# Substitutions in a nanobody against a DUF1659 protein

The target is a DUF1659 domain-containing protein from Eubacterium.

Target sequence: MAYERQKLKNELKIYLNYGEEGGKIKKKLKTFGGLSTDEAIATPEAVVRTAKALGTLMDPIISDITNVMYYDNIETA

Starting nanobody, numbered sequentially along its chain: EVQLVESGGGLVQPGGSLRLSCTTSTSIFFFNLMGWYRQAPGKQRELVASIGKLGNTNYADSMKGRFTISRDNARNTVFLEMNNLTTEDTAVYYCNANRMYSDDDEEEYWGQGTQVTVSS

This is the structural model for those sequences.
């Protein structure tokens, strides 16, 4: 019995701070799909630089940057 | 269990300075956003400043230029440096931290508060 893990997709998550609204910080999480599942392409540097570049087109401040790799777990014959 | 512990509050004369500290019981990298709020007697709690994991900051308009928020990741601590204090800055100051999993799923944490009193 054998098992494999297959990469399905890679997503960029950008955490946005819009400043004060109603006595609290207004926060949003933006998810961008379609990152390469090849970690030699989607390196930490590439992820951070891409998120910062997107941030120059946005009004809110970026408070955090993450990526999420999704995996399928497969039993092979 | 996540805990936020404030310190550094006290009595100070007008024009004086104080430095507040907020130390987390877990890694500071767990939180997407941390900040300081304050509540004066008879008033609603209000934002003072926030700082993201990347070190970027936001300030309430009334605090600009007088207060500085910063973080020391190695010590799991966020600071609020308060300068040119006036009696209007008298309040309980609360540390706040957020971990966001989605727009509809976030965890928010508060400290117990530290009293700042500005009086002649």

All structures and binding changes here are computed predictions, not laboratory measurements.

## Y to L at position 101

Q: Does Y to L at position 101 send predicted binding up, down, or leave it flat?

A: Flat. Either CDR3 side chain only grazes target L29. Binder Y37 and S50 lose hydrogen bonds at no evident cost. The starting design remains the reference for comparison.

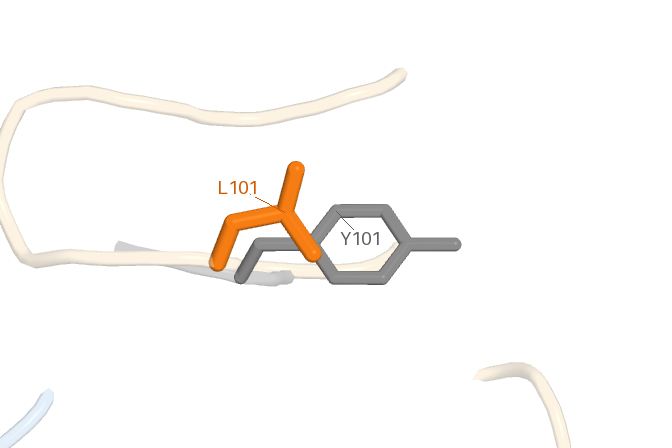
Y to L at position 101, with old side chains gray, new ones orange and target residues blue, though none is close enough to appear here. The close-ups each come from a single predicted structure, whose polar contacts are dashed; only those that persist from model to model count as bonds in the text.

## S to R at position 50, D to R at position 103

Q: Do these substitutions compromise predicted binding?

A: Yes, severely. Binder S50 hydrogen-bonds to target N17 and rests against I25, while binder D103 bonds to the target's L29 backbone. The mutant cannot be placed reliably. Arginine may overcrowd position 50, but either substitution could be responsible.

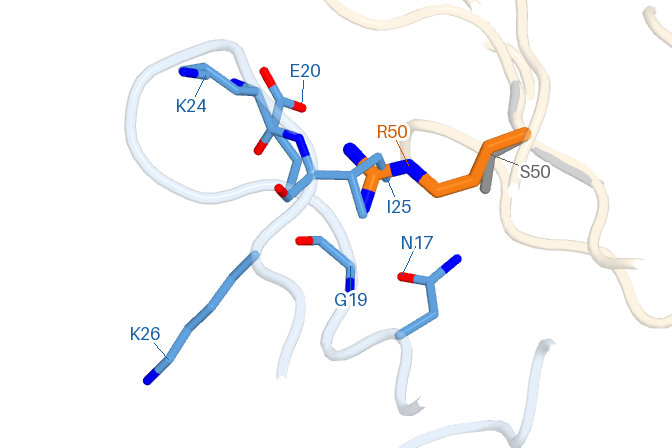
S to R at position 50, overlaid on the earlier pose near target N17, E20 and I25.

## N to D at position 56, N to S at position 58

Q: In predicted binding, is this mutant an improvement or a regression?

A: An improvement, and it becomes the reference. In CDR2, D56 keeps the contact with target I61 and adds packing and a hydrogen bond to target S63. Binder S58 hydrogen-bonds to target N17, which asparagine only brushes. Either new bond to these polar strand residues could explain the gain.

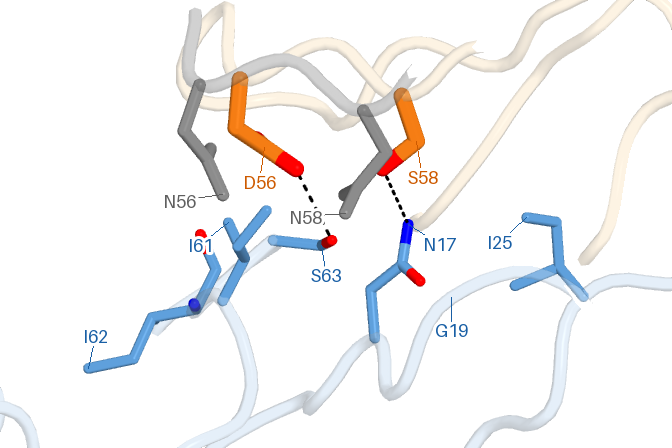
N to D at position 56 and N to S at position 58, beside target N17, I61 and S63.

## G to S at position 52, D to M at position 56

Q: Up, down, or flat: where does this pair take modelled binding?

A: Far down. Binder S52 gains a hydrogen bond to the backbone of target S63, which glycine hardly reaches. However, binder M56 retains only target I61, and binder K53 loses its backbone bond to target S63. The new bond seems a poor trade for disturbed pairing between CDR2 and this strand.

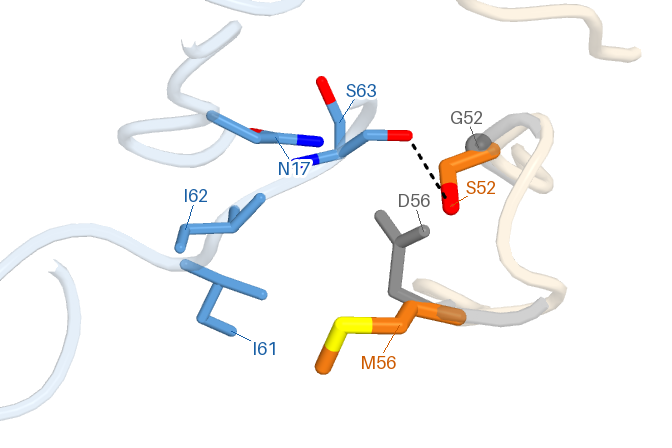
G to S at position 52 and D to M at position 56, beside target I61, I62 and S63.

## N to K at position 32, D to N at position 56

Q: Is binding expected to suffer in this mutant?

A: Yes, greatly. In the reference, binder N32 lies against target Y15 and hydrogen-bonds to D64, while binder D56 bonds to target S63. Lysine might seem suited to the target's acidic D64, but no dependable complex emerges, leaving the cause unresolved.

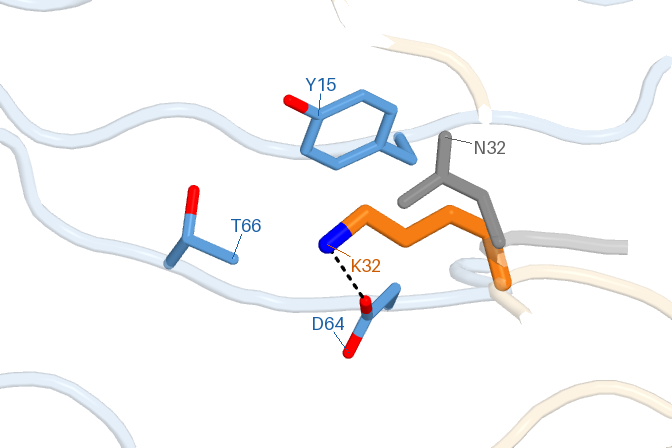
N to K at position 32, near target Y15, D64 and T66.

## F to R at position 30

Q: Is F to R at position 30 a step forward or back for predicted binding?

A: Forward, and R30 joins the reference. Neither CDR1 side chain touches the target consistently, so direct contacts do not explain this. Elsewhere, binder L33 and N98 gain contacts with target Y15, and binder N32 settles against target D64, while binder M100 and D103 lose contacts. The benefit may be indirect.

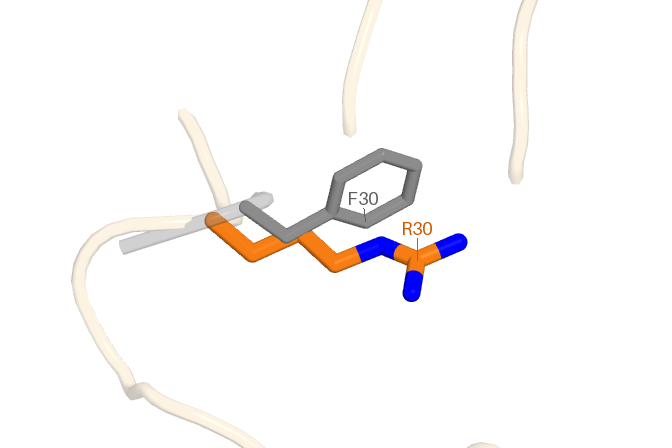
F to R at position 30, with no target residue near enough to draw.

## S to Y at position 58, R to G at position 99

Q: Does computed binding rise, fall, or hold with this pair?

A: It rises, and both substitutions carry forward. Binder S58 by now only skims target N17 and I25. Tyrosine spreads across target G19, E20 and I25 and hydrogen-bonds to the E20 backbone. Binder position 99 gives up faint contacts with target D64 and T66, which binder Y101 now engages. Glycine may let CDR3 resettle, though the two contributions cannot be separated.

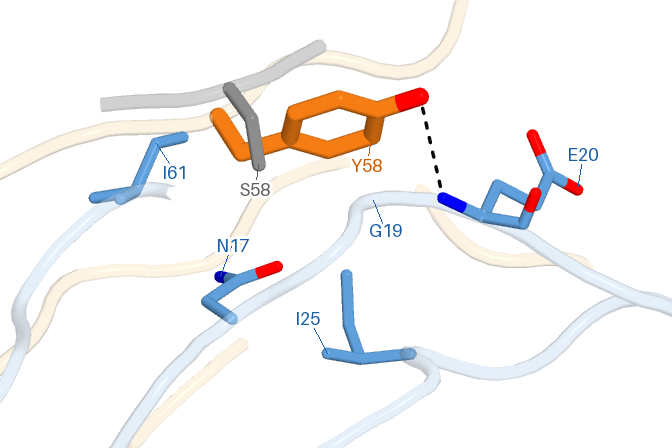
S to Y at position 58, beside target G19, E20 and I25.

## N to Q at position 98, E to W at position 108

Q: Do these CDR3 substitutions weaken predicted binding?

A: Yes, sharply. Binder Q98 trades packing against target K27 for a hydrogen bond, while tryptophan removes binder E108's salt bridge to target K24 and offers little contact in return. Losing that charge pair may matter, as may the contacts shed by binder L33 and S50.

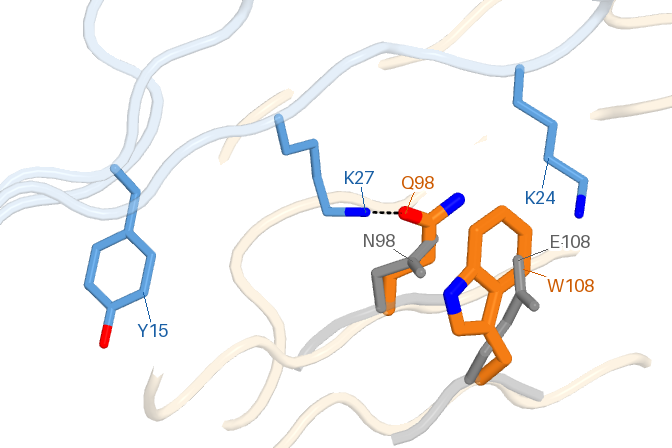
N to Q at position 98 and E to W at position 108, near target Y15, K24 and K27.

## Y to W at position 58, E to G at position 108

Q: Is this mutant a predicted improvement or regression in binding?

A: A large regression. Binder W58 covers the same target residues as tyrosine but lacks its bond to the target's E20 backbone. Glycine removes the salt bridge to target K24, and CDR1 loses contacts with target Y15 and D64. Aromatic packing apparently cannot offset these combined losses.

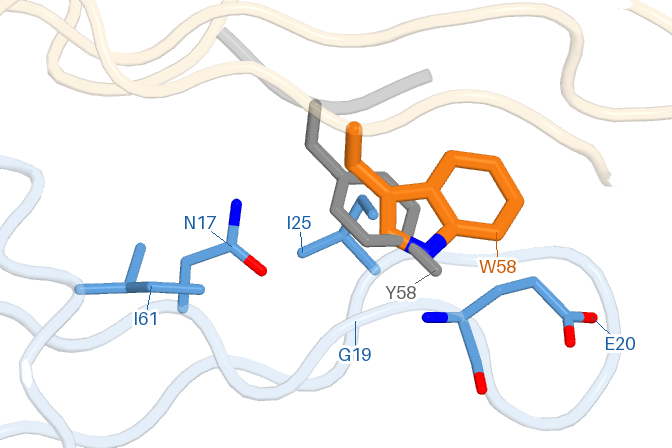
Y to W at position 58, beside target G19, E20 and I25.

## L to Y at position 54, Y to N at position 101

Q: Up, down, or flat: how does predicted binding respond?

A: Steeply down, with no trustworthy bound arrangement. Binder L54 lies along target I62 through I65, pairing backbones with S63. Binder Y101 hydrogen-bonds to target D64 and leans on T66. Tyrosine may be too bulky at the first site, or asparagine too short at the second.

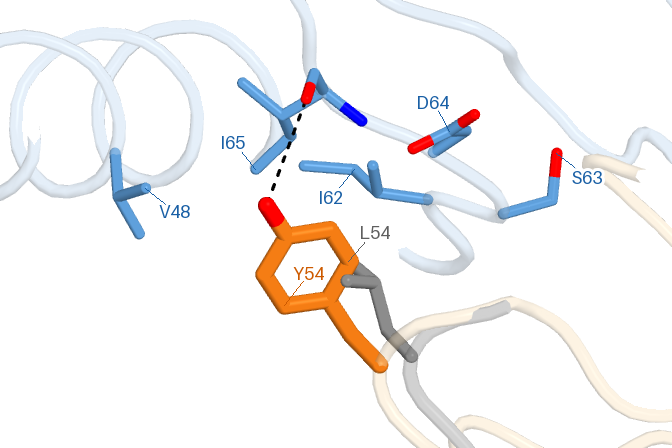
L to Y at position 54, near target V48 and I62 through I65.

## S to L at position 50, M to V at position 100

Q: Does this pair harm modelled binding?

A: Yes, badly, and the mutant's placement is uncertain. Leucine cannot reproduce binder S50's hydrogen bond to target N17. Valine is shorter than binder M100, which spans target Y15, K28 and L29. Either mismatch could contribute.

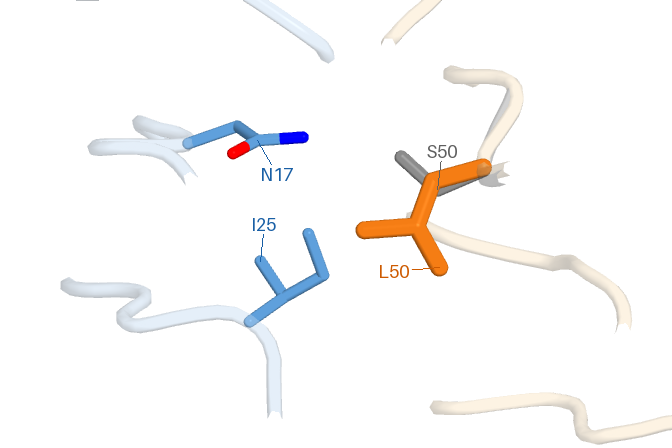
S to L at position 50, overlaid on the earlier pose beside target N17 and I25.

## L to K at position 54

Q: Does L to K at position 54 improve on the reference's predicted binding or fall behind?

A: It falls far behind, and no convincing complex forms in the prediction. This single substitution isolates position 54. Leucine contacts the target stretch that includes hydrophobic I62 and I65, where a charged lysine is probably costly to bury.

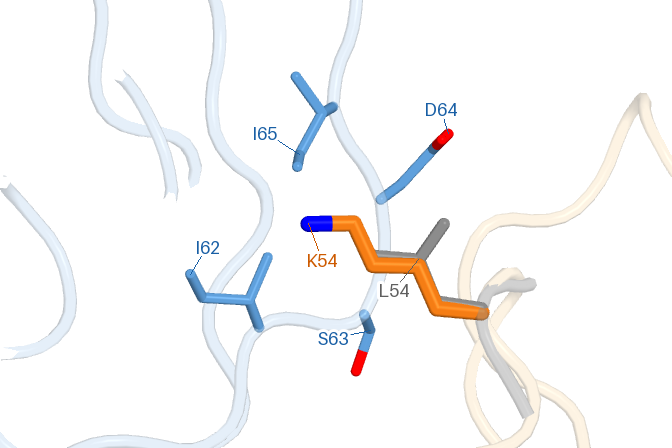
L to K at position 54, overlaid on the earlier pose beside target I62 through I65.

## Y to I at position 101

Q: Is expected binding up, down, or flat with Y to I at position 101?

A: Down. Isoleucine loses tyrosine's hydrogen bond to target D64 and its packing against T66, merely brushing target K13 and L29. Leucine is tolerated here in the starting design, probably because tyrosine does not yet make those contacts.

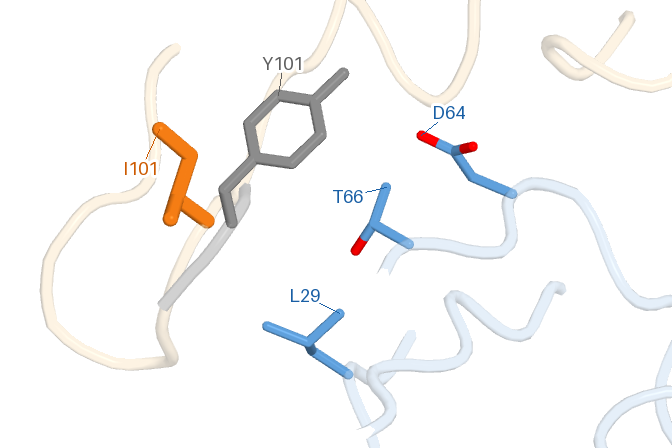
Y to I at position 101, near target L29, D64 and T66.

## S to G at position 50, D to Y at position 56

Q: Is predicted binding compromised in this mutant?

A: Yes, heavily. Binder G50 loses the hydrogen bond to target N17 and most contact with I25. Binder Y56 rests on target I61 and I62 but forfeits the bond to S63. The ring seems unable to compensate for two lost polar contacts.

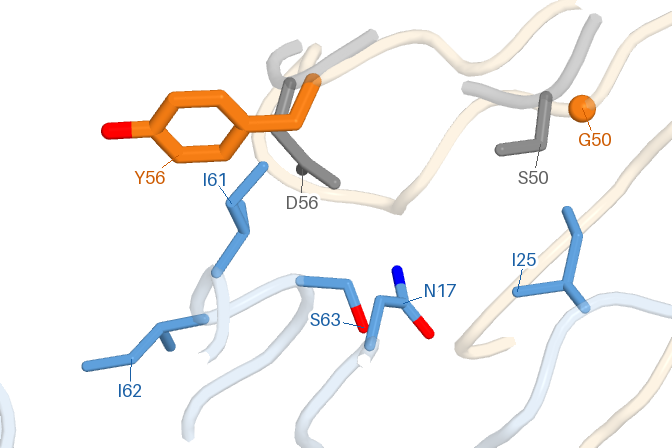
S to G at position 50 and D to Y at position 56, near target N17, I25, I61 and S63.

## K to H at position 53, S to F at position 102

Q: For computed binding, is this pair a gain or a setback?

A: A large setback. Binder H53 keeps the backbone bond to target S63 and packing against D64, but a hydrogen bond replaces lysine's salt bridge to D64. Binder position 102 stays at the fringe, near target L29. Since histidine is mostly neutral, lost charge is a plausible cause, though not an isolated one.

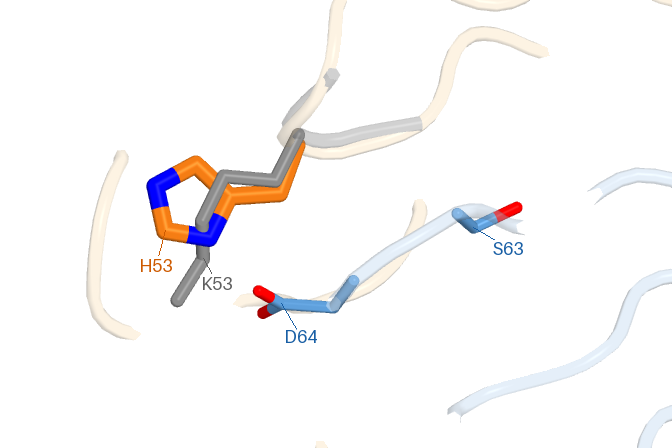
K to H at position 53, beside target S63 and D64.

## M to L at position 100

Q: Which way, if any, does M to L at position 100 move predicted binding?

A: Down. Leucine retains target Y15 and L29 but misses K28, and binder Y101 disengages from target D64 and T66. Methionine's longer, unbranched chain may both fit this surface and help position its neighbor.

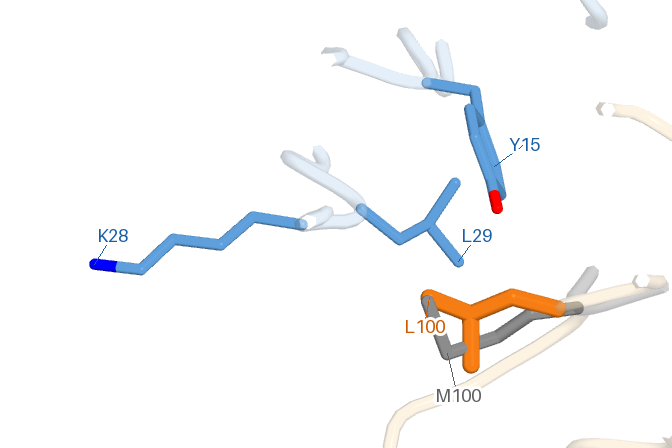
M to L at position 100, beside target Y15, K28 and L29.

## G to Q at position 52, D to L at position 103

Q: Are these substitutions expected to impair binding?

A: Yes, greatly, and the bound position is unresolved. In the reference, binder G52 and D103 only graze target S63 and L29 respectively, so lost contacts explain little. Glutamine may crowd CDR2's approach to the strand, consistent with the mutant carrying serine there.

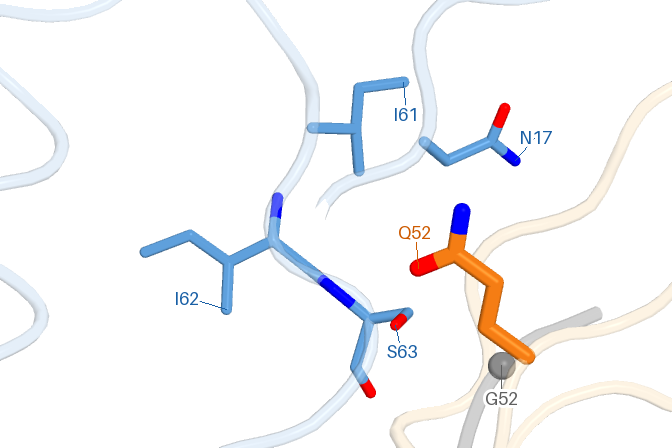
G to Q at position 52, near target N17, I61 and S63.

## What the predictions favor

The best design combines F to R at position 30, N to D at position 56, N to Y at position 58 and R to G at position 99. Its predicted binding is far better than the starting nanobody's, with moderate confidence in the interface.

Final sequence: EVQLVESGGGLVQPGGSLRLSCTTSTSIFRFNLMGWYRQAPGKQRELVASIGKLGDTYYADSMKGRFTISRDNARNTVFLEMNNLTTEDTAVYYCNANGMYSDDDEEEYWGQGTQVTVSS

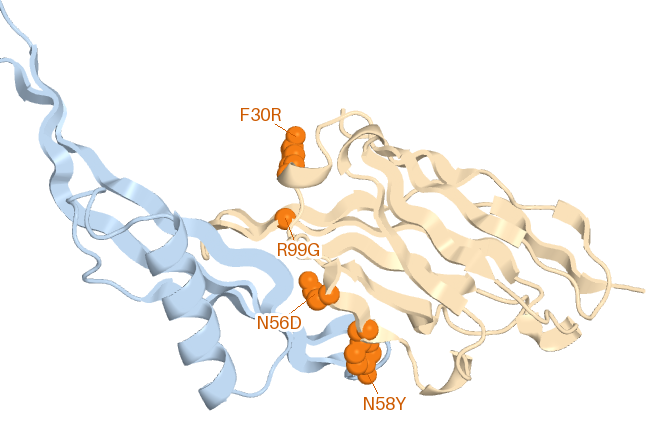
The final complex, with the target pale blue, the binder pale orange and side chains that differ from the start as orange spheres.

The predictions favor a CDR2 fitted closely to the target's strands. Small, polar S50 serves target N17, positive K53 meets target D64, hydrophobic L54 covers target I62 and I65, and D56 bonds to target S63. Binder Y58 supplies both a ring against target I25 and a hydrogen bond to target E20.

Around these, they favor binder N32 and L33 against target Y15, flexible M100 across target Y15, K28 and L29, tyrosine at 101 for target D64 and T66, and acidic E108 opposite target K24. Binder R30, and possibly G99, appear to help indirectly.

Single substitutions argue against lysine at binder position 54, leucine at 100 and isoleucine at 101. Paired ones suggest, less certainly, avoiding added bulk at 50 and 52, removal of either salt bridge, and larger side chains that sacrifice hydrogen bonds at 56 or 58.